# Editing a nanobody against a bacterial helix-turn-helix transcriptional regulator

Target: MKKEILIKFGNRMRKERIRLRLSQEKLATRAGVHRTYIGMIERAEKNITLENIQKICRALNLKIGDFFVDF

Starting nanobody, numbered sequentially like the target: EVQLVESGGGLVQPGGSLRLSCAASGFTSDSIVDSWVRQAPGKGLEWVSYIIASSGETNYADSVKGRFTISRDNSKNTLYLQMNSLRAEDTASYYCARLDFGGELRKVWGQGTLVTVSS

Predicted structure:
């Protein structure tokens, strides 16, 4: 069963990645994570660590607070 | 058993000021992001402000910039929202929320405090 916060994070990551015209592979390279990890996170199939949240936020040029604003 | 409890709401005249508090208890991990969110009667949720716990960096919705100030007192584990120059459109239930990593990523909500701005 997938947690709501992980679904929201994955959806927001996908939206921002697409807005920047990045493939999952290019986002993974920017963030310093494996490309399959991006896909799994976008589908909310994996818990995410704080370290990887920070890496992804930095790669998307977003503050962590902006990622979790409800709206 | 983690809990966020808002206080400080009430009735205030336009142009007035009010300070909301959000006391955190039961948390064993540090906050990542603390935020205020409001819901006007009959409306959806509107994000108001956040503060990033590690850096102290803040951000505000355009509708409140220059009038509201978010802050934390780490010694009291309490989040604040100073609201100045209040307007009728600020009438809402105000909720605090905390993003932390209590073994896994989670967002915890308070139950809200009502602010009414009316003559």
């Amino acid at each position: 069963m997938k947690k709501e916060i992980l679904i929201k994070f994955g959806n927001r990551m996908r939206k921002e990645r697409i807005r920047l015209r990045l493939s999952q592979e290019k986002l993974a390279t920017r963030a310093g994570v494996h490309r399959t990890y991006i896909g799994m996170i976008e589908r909310a199939e994996k818990n995410i660590t704080l370290e990887n949240i920070q890496k992804i936020c930095r790669a998307l040029n977003l503050k962590i607070g902006d990622f979790f604003v409800d709206f | 058993e983690v809990q966020l409890v808002e206080s400080g709401g009430g009735l205030v005249q336009p142009g007035g000021s009010l300070r909301l508090s959000c006391a955190a208890s039961g948390f064993t991990s540090d906050s990542i992001v603390d935020s205020w969110v409001r819901q006007a009667p009959g409306k959806g949720l509107e994000w108001v402000s956040y503060i990033i716990a590690s850096s102290g960096e803040t951000n505000y919705a355009d509708s409140v910039k220059g009038r509201f100030t978010i802050s934390r007192d780490n010694s009291k584990n309490t989040l604040y929202l100073q609201m100045n120059s209040l307007r009728a459109e600020d009438t809402a239930s105000y909720y605090c929320a905390r993003l932390d990593f209590g073994g896994e990523l989670r967002k915890v909500w308070g139950q809200g405090t009502l602010v009414t701005v009316s003559s």

The structures and binding changes described here all come from computational modelling, not measurement.

## N59E/E104Q

N59E/E104Q is predicted to leave binding about the same. In CDR2, Glu59 gives up the hydrogen bond that Asn59 makes to target Asp66. In CDR3, Gln104 still lies against target Lys3 but trades a salt bridge with it for a hydrogen bond to target Asn47. Framework Trp109 also reaches target Phe71, so gains and losses may cancel. The starting design remains the running best.

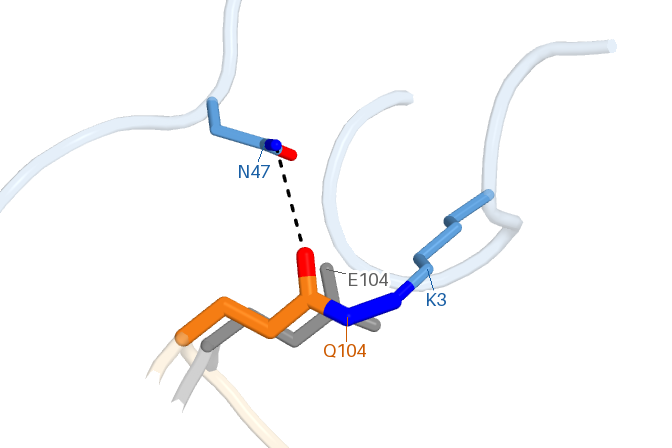
E104Q near target Lys3 and Asn47, with the old side chain gray, the new one orange and target residues blue. These views use one predicted model apiece and draw its polar contacts as dashes; the discussion ignores those that don't recur across predictions.

## S31N/N59E/E104Q/K107L

S31N/N59E/E104Q/K107L is predicted to boost binding. In CDR3, Lys107 loses its hydrogen bond to the backbone of target Phe68, but Leu107 nestles against that residue and Phe71, a natural setting for a nonpolar side chain. The nanobody shifts, with Glu59 now forming a salt bridge to target Lys63 and Asn31 in CDR1 grazing target Leu50. Gln104 stays against target Lys3.

Since N59E/E104Q alone makes little difference, S31N, K107L or both probably contribute. All four edits enter the running best.

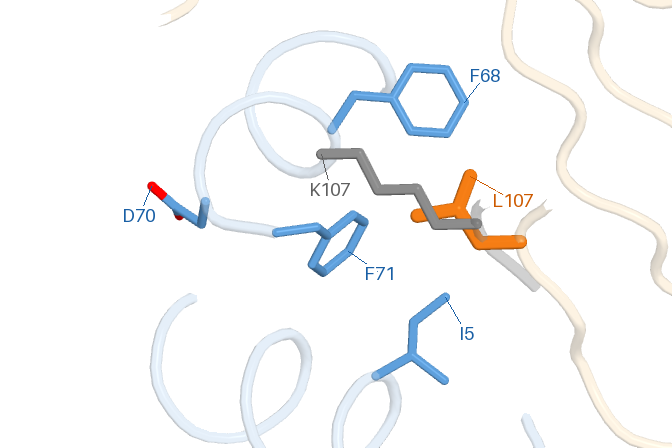
K107L beside target Ile5, Phe68, Asp70 and Phe71.

## L99G/G103N

A large predicted loss of binding follows L99G/G103N. In the running best, CDR3 Leu99 rests on target Phe68 and the backbone of Gly103 hydrogen-bonds to target Asn47. The variant cannot be placed reliably on the target. Removing leucine may leave a cavity, and replacing glycine may strain the loop, but these effects cannot be separated.

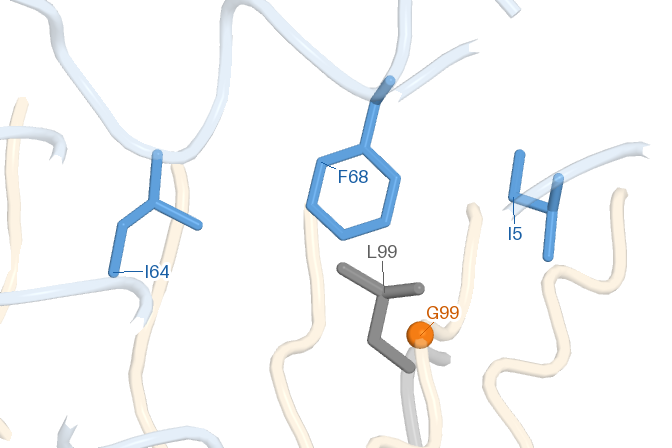
L99G with target Ile5, Ile64 and Phe68.

## I52V/F101Y

I52V/F101Y is predicted to be very harmful. Before editing, CDR2 Ile52 touches target Gln54, while CDR3 Phe101 lies across target Ile48, Thr49, Leu50 and Ile53. Afterward, the binding arrangement is uncertain. Valine shortens one side chain and tyrosine brings a hydroxyl to a mostly nonpolar patch, so either could be responsible.

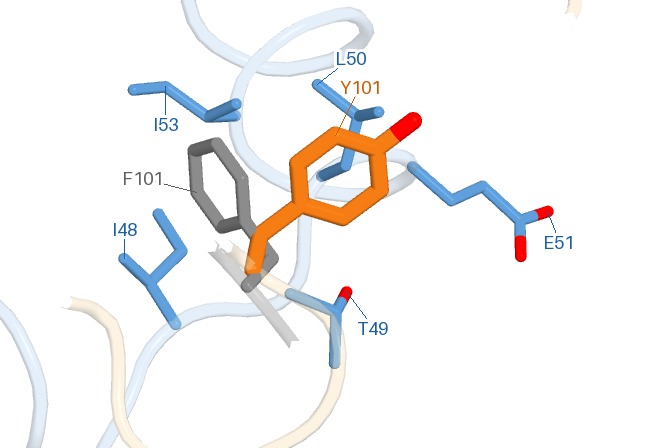
F101Y laid onto the earlier design's pose, near target Ile48, Thr49, Leu50, Glu51 and Ile53.

## Y50R/L105G

Predicted binding falls sharply with Y50R/L105G, and no dependable complex emerges. CDR2 Tyr50 ordinarily contacts target Ile64. CDR3 Leu105 covers target Ile5 and Leu6, with its backbone bonded to target Asn47. Arginine may pay for bringing charge to a hydrophobic contact, while glycine removes packing and could loosen the loop.

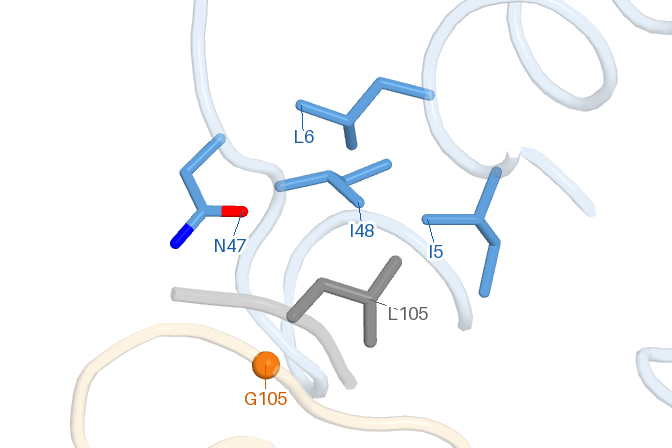
L105G overlaid on the earlier pose, with target Ile5, Leu6, Asn47 and Ile48.

## Q104D

Q104D is predicted to be harmless, though no real improvement. Where Gln104 simply touches target Lys3, aspartate forms a salt bridge with it and a hydrogen bond to target Asn47. The cost of stripping water from charged groups may offset these gains. The running best keeps glutamine.

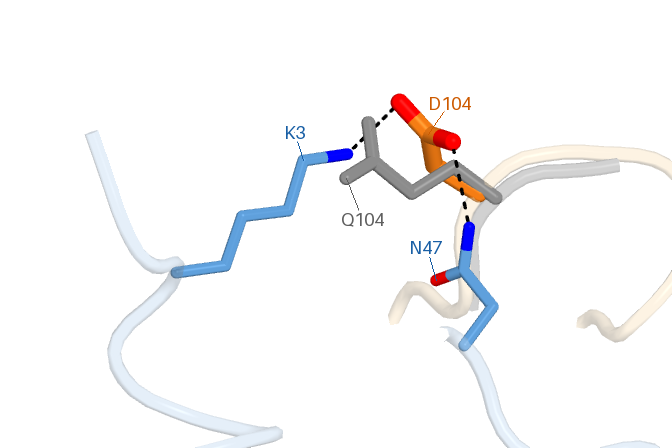
Q104D beside target Lys3 and Asn47.

## F101L

F101L is predicted to diminish binding greatly. The nanobody's phenylalanine spans target Ile48, Thr49, Leu50 and Ile53, whereas with leucine the model finds no convincing fit. Both residues are hydrophobic, which suggests that the ring's size and flat shape matter.

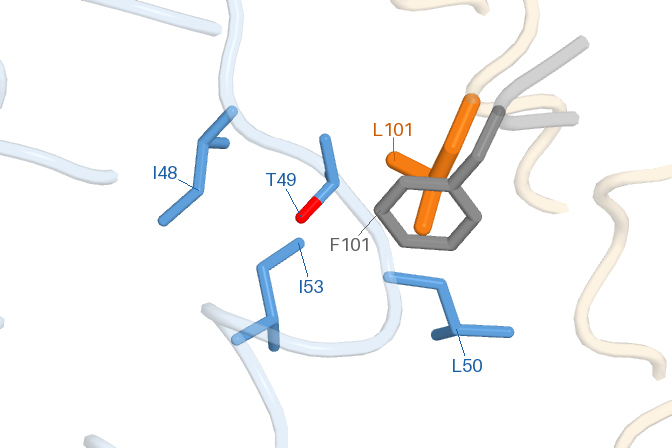
F101L with target Ile48, Thr49, Leu50 and Ile53.

## F101L/L107F

F101L/L107F is also predicted to be strongly harmful, leaving the complex ill defined. It removes the ring at nanobody position 101 and adds one where Leu107 meets target Phe68 and Phe71. Because F101L is already so costly, the design shows only that L107F does not rescue it.

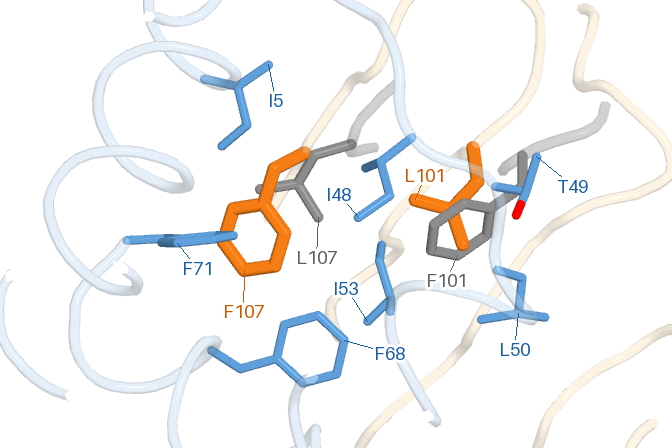
F101L/L107F among target Ile5, Ile48, Thr49, Leu50, Ile53, Phe68 and Phe71.

## I52S

On its own, I52S causes a steep drop in predicted binding. Nanobody Ile52 leans on target Gln54, and the serine variant has no trustworthy placement. That modest contact does not readily explain so large an effect, though isoleucine's bulk may also support the neighboring loops.

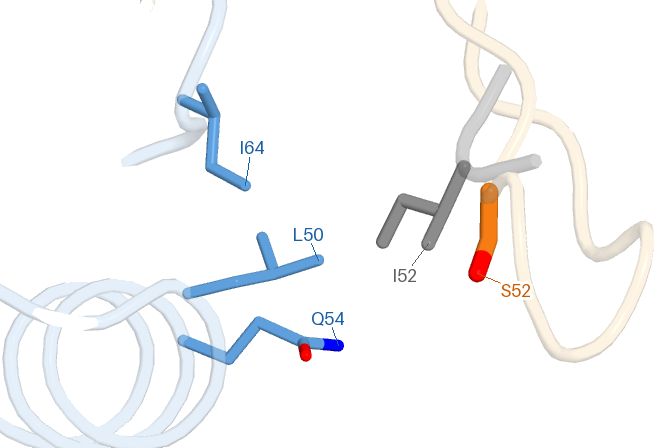
I52S modelled on the earlier pose, near target Leu50, Gln54 and Ile64.

## V33S/I52S

V33S/I52S is predicted to diminish binding severely, again without a clear docking arrangement. CDR1 Val33 normally contacts target Leu50 and Phe68, which serine should cover poorly. However, I52S is damaging enough alone to obscure any effect of V33S.

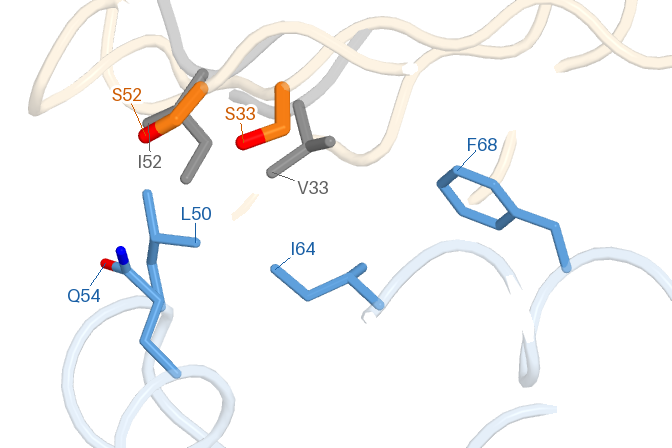
V33S/I52S superimposed on the earlier pose, with target Leu50, Gln54, Ile64 and Phe68.

## F101T

F101T is predicted to be harmful. Small, polar threonine is unlikely to replace the nanobody's ring across the target patch around Leu50, and its contacts cannot be assigned with confidence. The loss is milder than with leucine, for reasons the structures do not reveal.

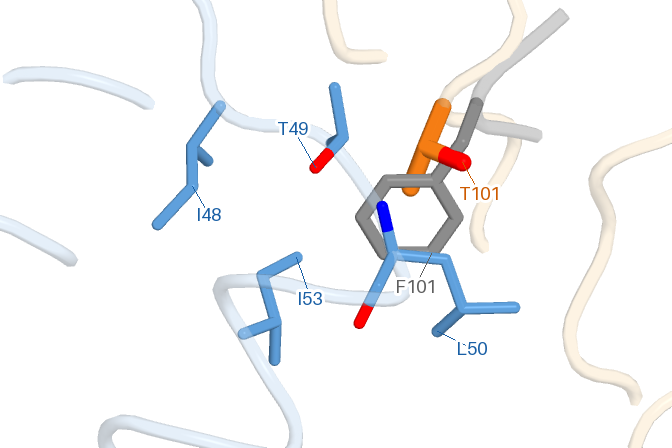
F101T near target Ile48, Thr49, Leu50 and Ile53.

## V33S/S35V/Y50L/L105V

Together, V33S/S35V/Y50L/L105V are predicted to be highly harmful. They disturb all three CDRs: Val33 and Ser35 at target Phe68, Tyr50 at target Ile64, and Leu105 at target Ile5 and Leu6. Most of the replacements are smaller and may leave gaps, but without a reliable complex none can be singled out.

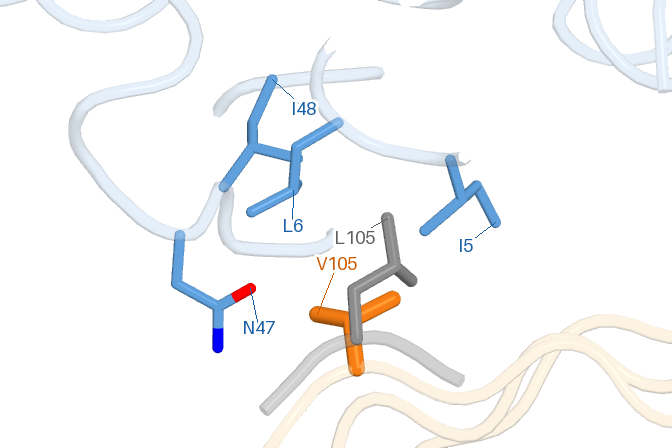
L105V placed on the earlier pose, beside target Ile5, Leu6, Asn47 and Ile48.

## I32H/Q104W

I32H/Q104W is predicted to be helpful. In CDR1, Ile32 only brushes target Leu50, and histidine makes no lasting contact. In CDR3, tryptophan leaves glutamine's partner, target Lys3, to lie against target Leu6, Lys46 and Asn47. Its broad ring can cover both leucine and the hydrocarbon part of lysine, making it the likelier source of the gain, though neither edit is tested alone. Both join the running best.

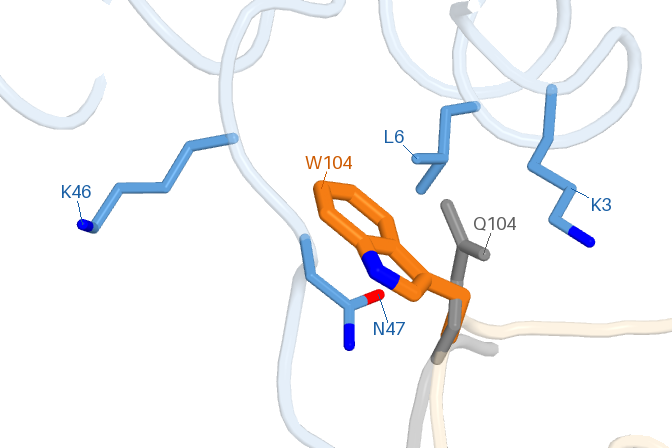
Q104W with target Lys3, Leu6, Lys46 and Asn47.

## S35T/Y50R

With S35T/Y50R, predicted binding is much diminished and the nanobody's placement becomes doubtful. In the running best, its Ser35 meets target Phe68 and its Tyr50 lies on target Ile64 and Gly65. Threonine's branch might crowd the first site, or arginine's charge might suit the second poorly.

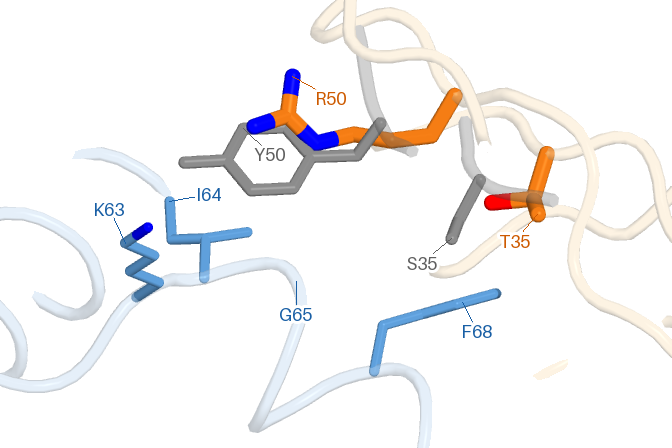
S35T/Y50R near target Lys63, Ile64, Gly65 and Phe68.

## E59M/L99H

E59M/L99H is predicted to do great harm to binding. Methionine cannot keep Glu59's salt bridge to target Lys63, and histidine puts a polar ring where Leu99 meets target Phe68. Either could matter, and the model offers no credible complex to distinguish them.

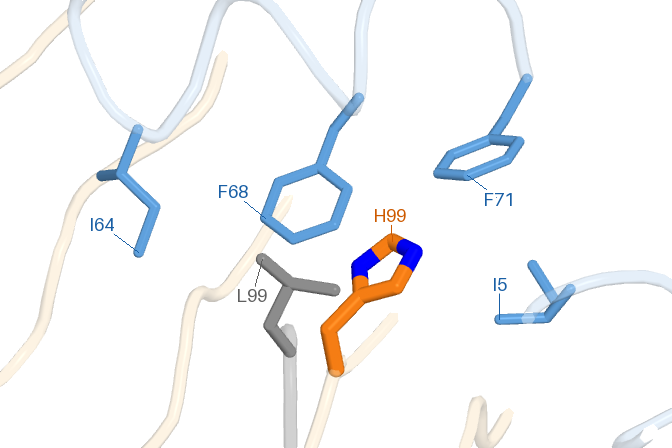
L99H among target Ile5, Ile64, Phe68 and Phe71.

## S35M

S35M is predicted to boost binding greatly. Yet the new CDR1 methionine only skims target Gly65 and Phe68, whereas serine sits against Phe68. Much of the change lies elsewhere. Framework Trp47 gains a hydrogen bond to target Asp66 and contact with target Val69, and nanobody Tyr50 reaches target Lys63. Nanobody Lys65 moves away from that like-charged lysine, while Ala97 and Leu107 ease off target Phe68.

The long, flexible side chain may fill space within the nanobody and reseat its binding face. This design becomes the running best.

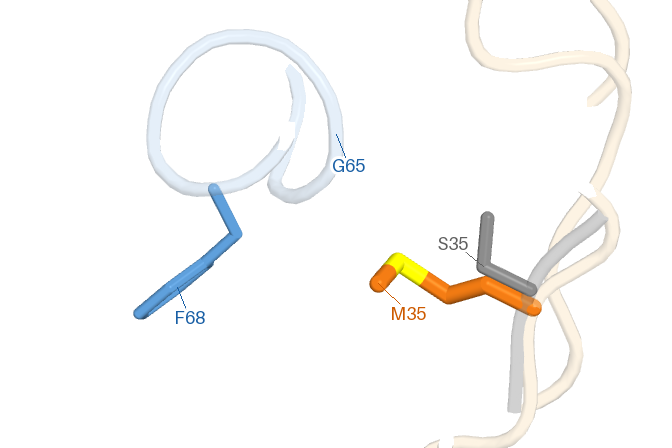
S35M beside target Gly65 and Phe68.

## Y50R/L99V/G103Y/L107I

Y50R/L99V/G103Y/L107I is predicted to diminish binding substantially. The CDR3 contacts hold: Val99 still meets target Phe68, Tyr103 keeps the backbone bond to target Asn47, and Ile107 sits closer than leucine to target Ile5, Phe68 and Phe71.

Arg50, however, loses tyrosine's contacts with target Lys63, Ile64 and Gly65, including a hydrogen bond to the Ile64 backbone. The nanobody's Trp47 hydrogen bond and Glu59 salt bridge also disappear. Repulsion between arginine and target Lys63 is a plausible cause, though Y50R is never tested alone.

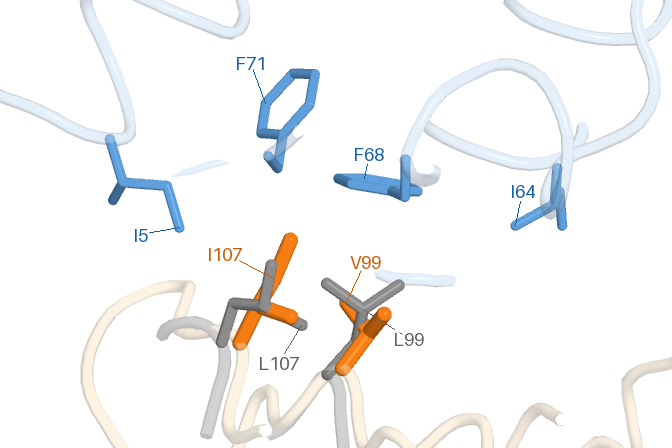
L99V/L107I with target Ile5, Ile64, Phe68 and Phe71.

## Y50T

Y50T is predicted to be essentially neutral. Threonine retains only a light touch on target Gly65, and the same Trp47 and Glu59 bonds are lost. Nanobody Tyr60 gains a backbone hydrogen bond to target Lys63, and Trp47 now rests against target Asp66, which may compensate. Losing tyrosine and those bonds is therefore unlikely to explain the preceding result by itself. The running best keeps Tyr50.

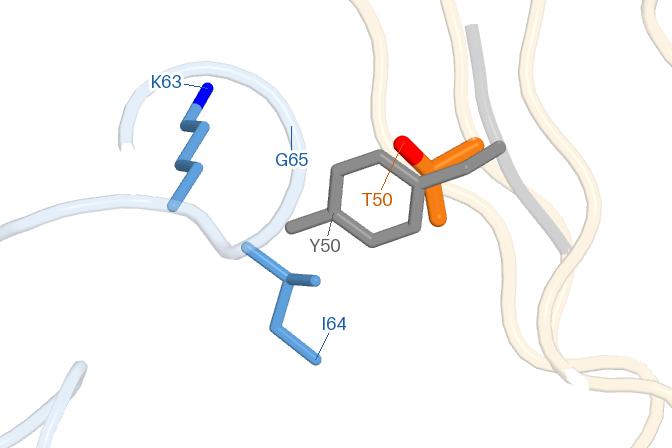
Y50T near target Lys63, Ile64 and Gly65.

## The final design

The best design overall carries S31N/I32H/S35M/N59E/E104W/K107L. It has a confidently modelled interface and is predicted to bind far better than the starting nanobody.

Final sequence: EVQLVESGGGLVQPGGSLRLSCAASGFTSDNHVDMWVRQAPGKGLEWVSYIIASSGETEYADSVKGRFTISRDNSKNTLYLQMNSLRAEDTASYYCARLDFGGWLRLVWGQGTLVTVSS

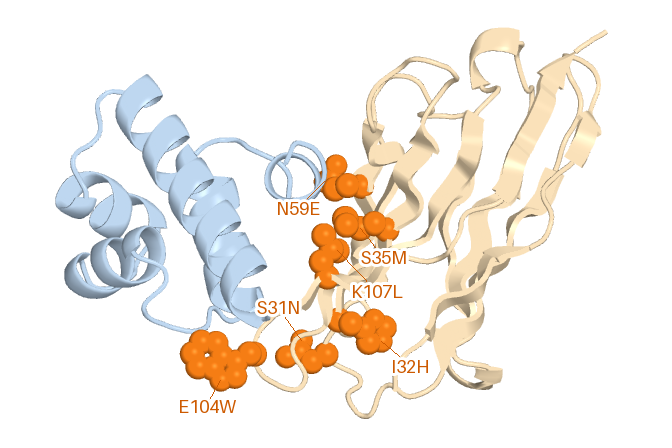
The final complex, with the target pale blue, the nanobody pale orange and side chains changed from the start as orange spheres.

## What this target wants from a binder

The predictions favor close coverage of the target's hydrophobic surface. Nanobody Phe101 lies on target Thr49, Leu50 and Ile53, with Val33 also meeting Leu50. Nanobody Leu99 and Leu105 share target Phe68, and Leu105 extends to target Ile5 and Leu6. Framework Val37, Leu45 and Trp47 gather around target Val69.

Single edits give the firmest guidance, favoring phenylalanine at nanobody position 101, isoleucine over serine at 52, and methionine over serine at 35. Combined edits support tryptophan at 104 and leucine at 107.

Polar contacts complete the modelled interface: the CDR3 backbone at 103 and 105 bonds to target Asn47, Trp47 to target Asp66, and Glu59 to target Lys63. Yet an added salt bridge at 104 brings no clear predicted gain, and position 50 accepts threonine as well as tyrosine.

The predictions disfavor smaller side chains at 101 and serine at 52. Less certainly, since these edits only occur in combinations, they also argue against arginine at 50 and against replacing the leucines at 99 and 105.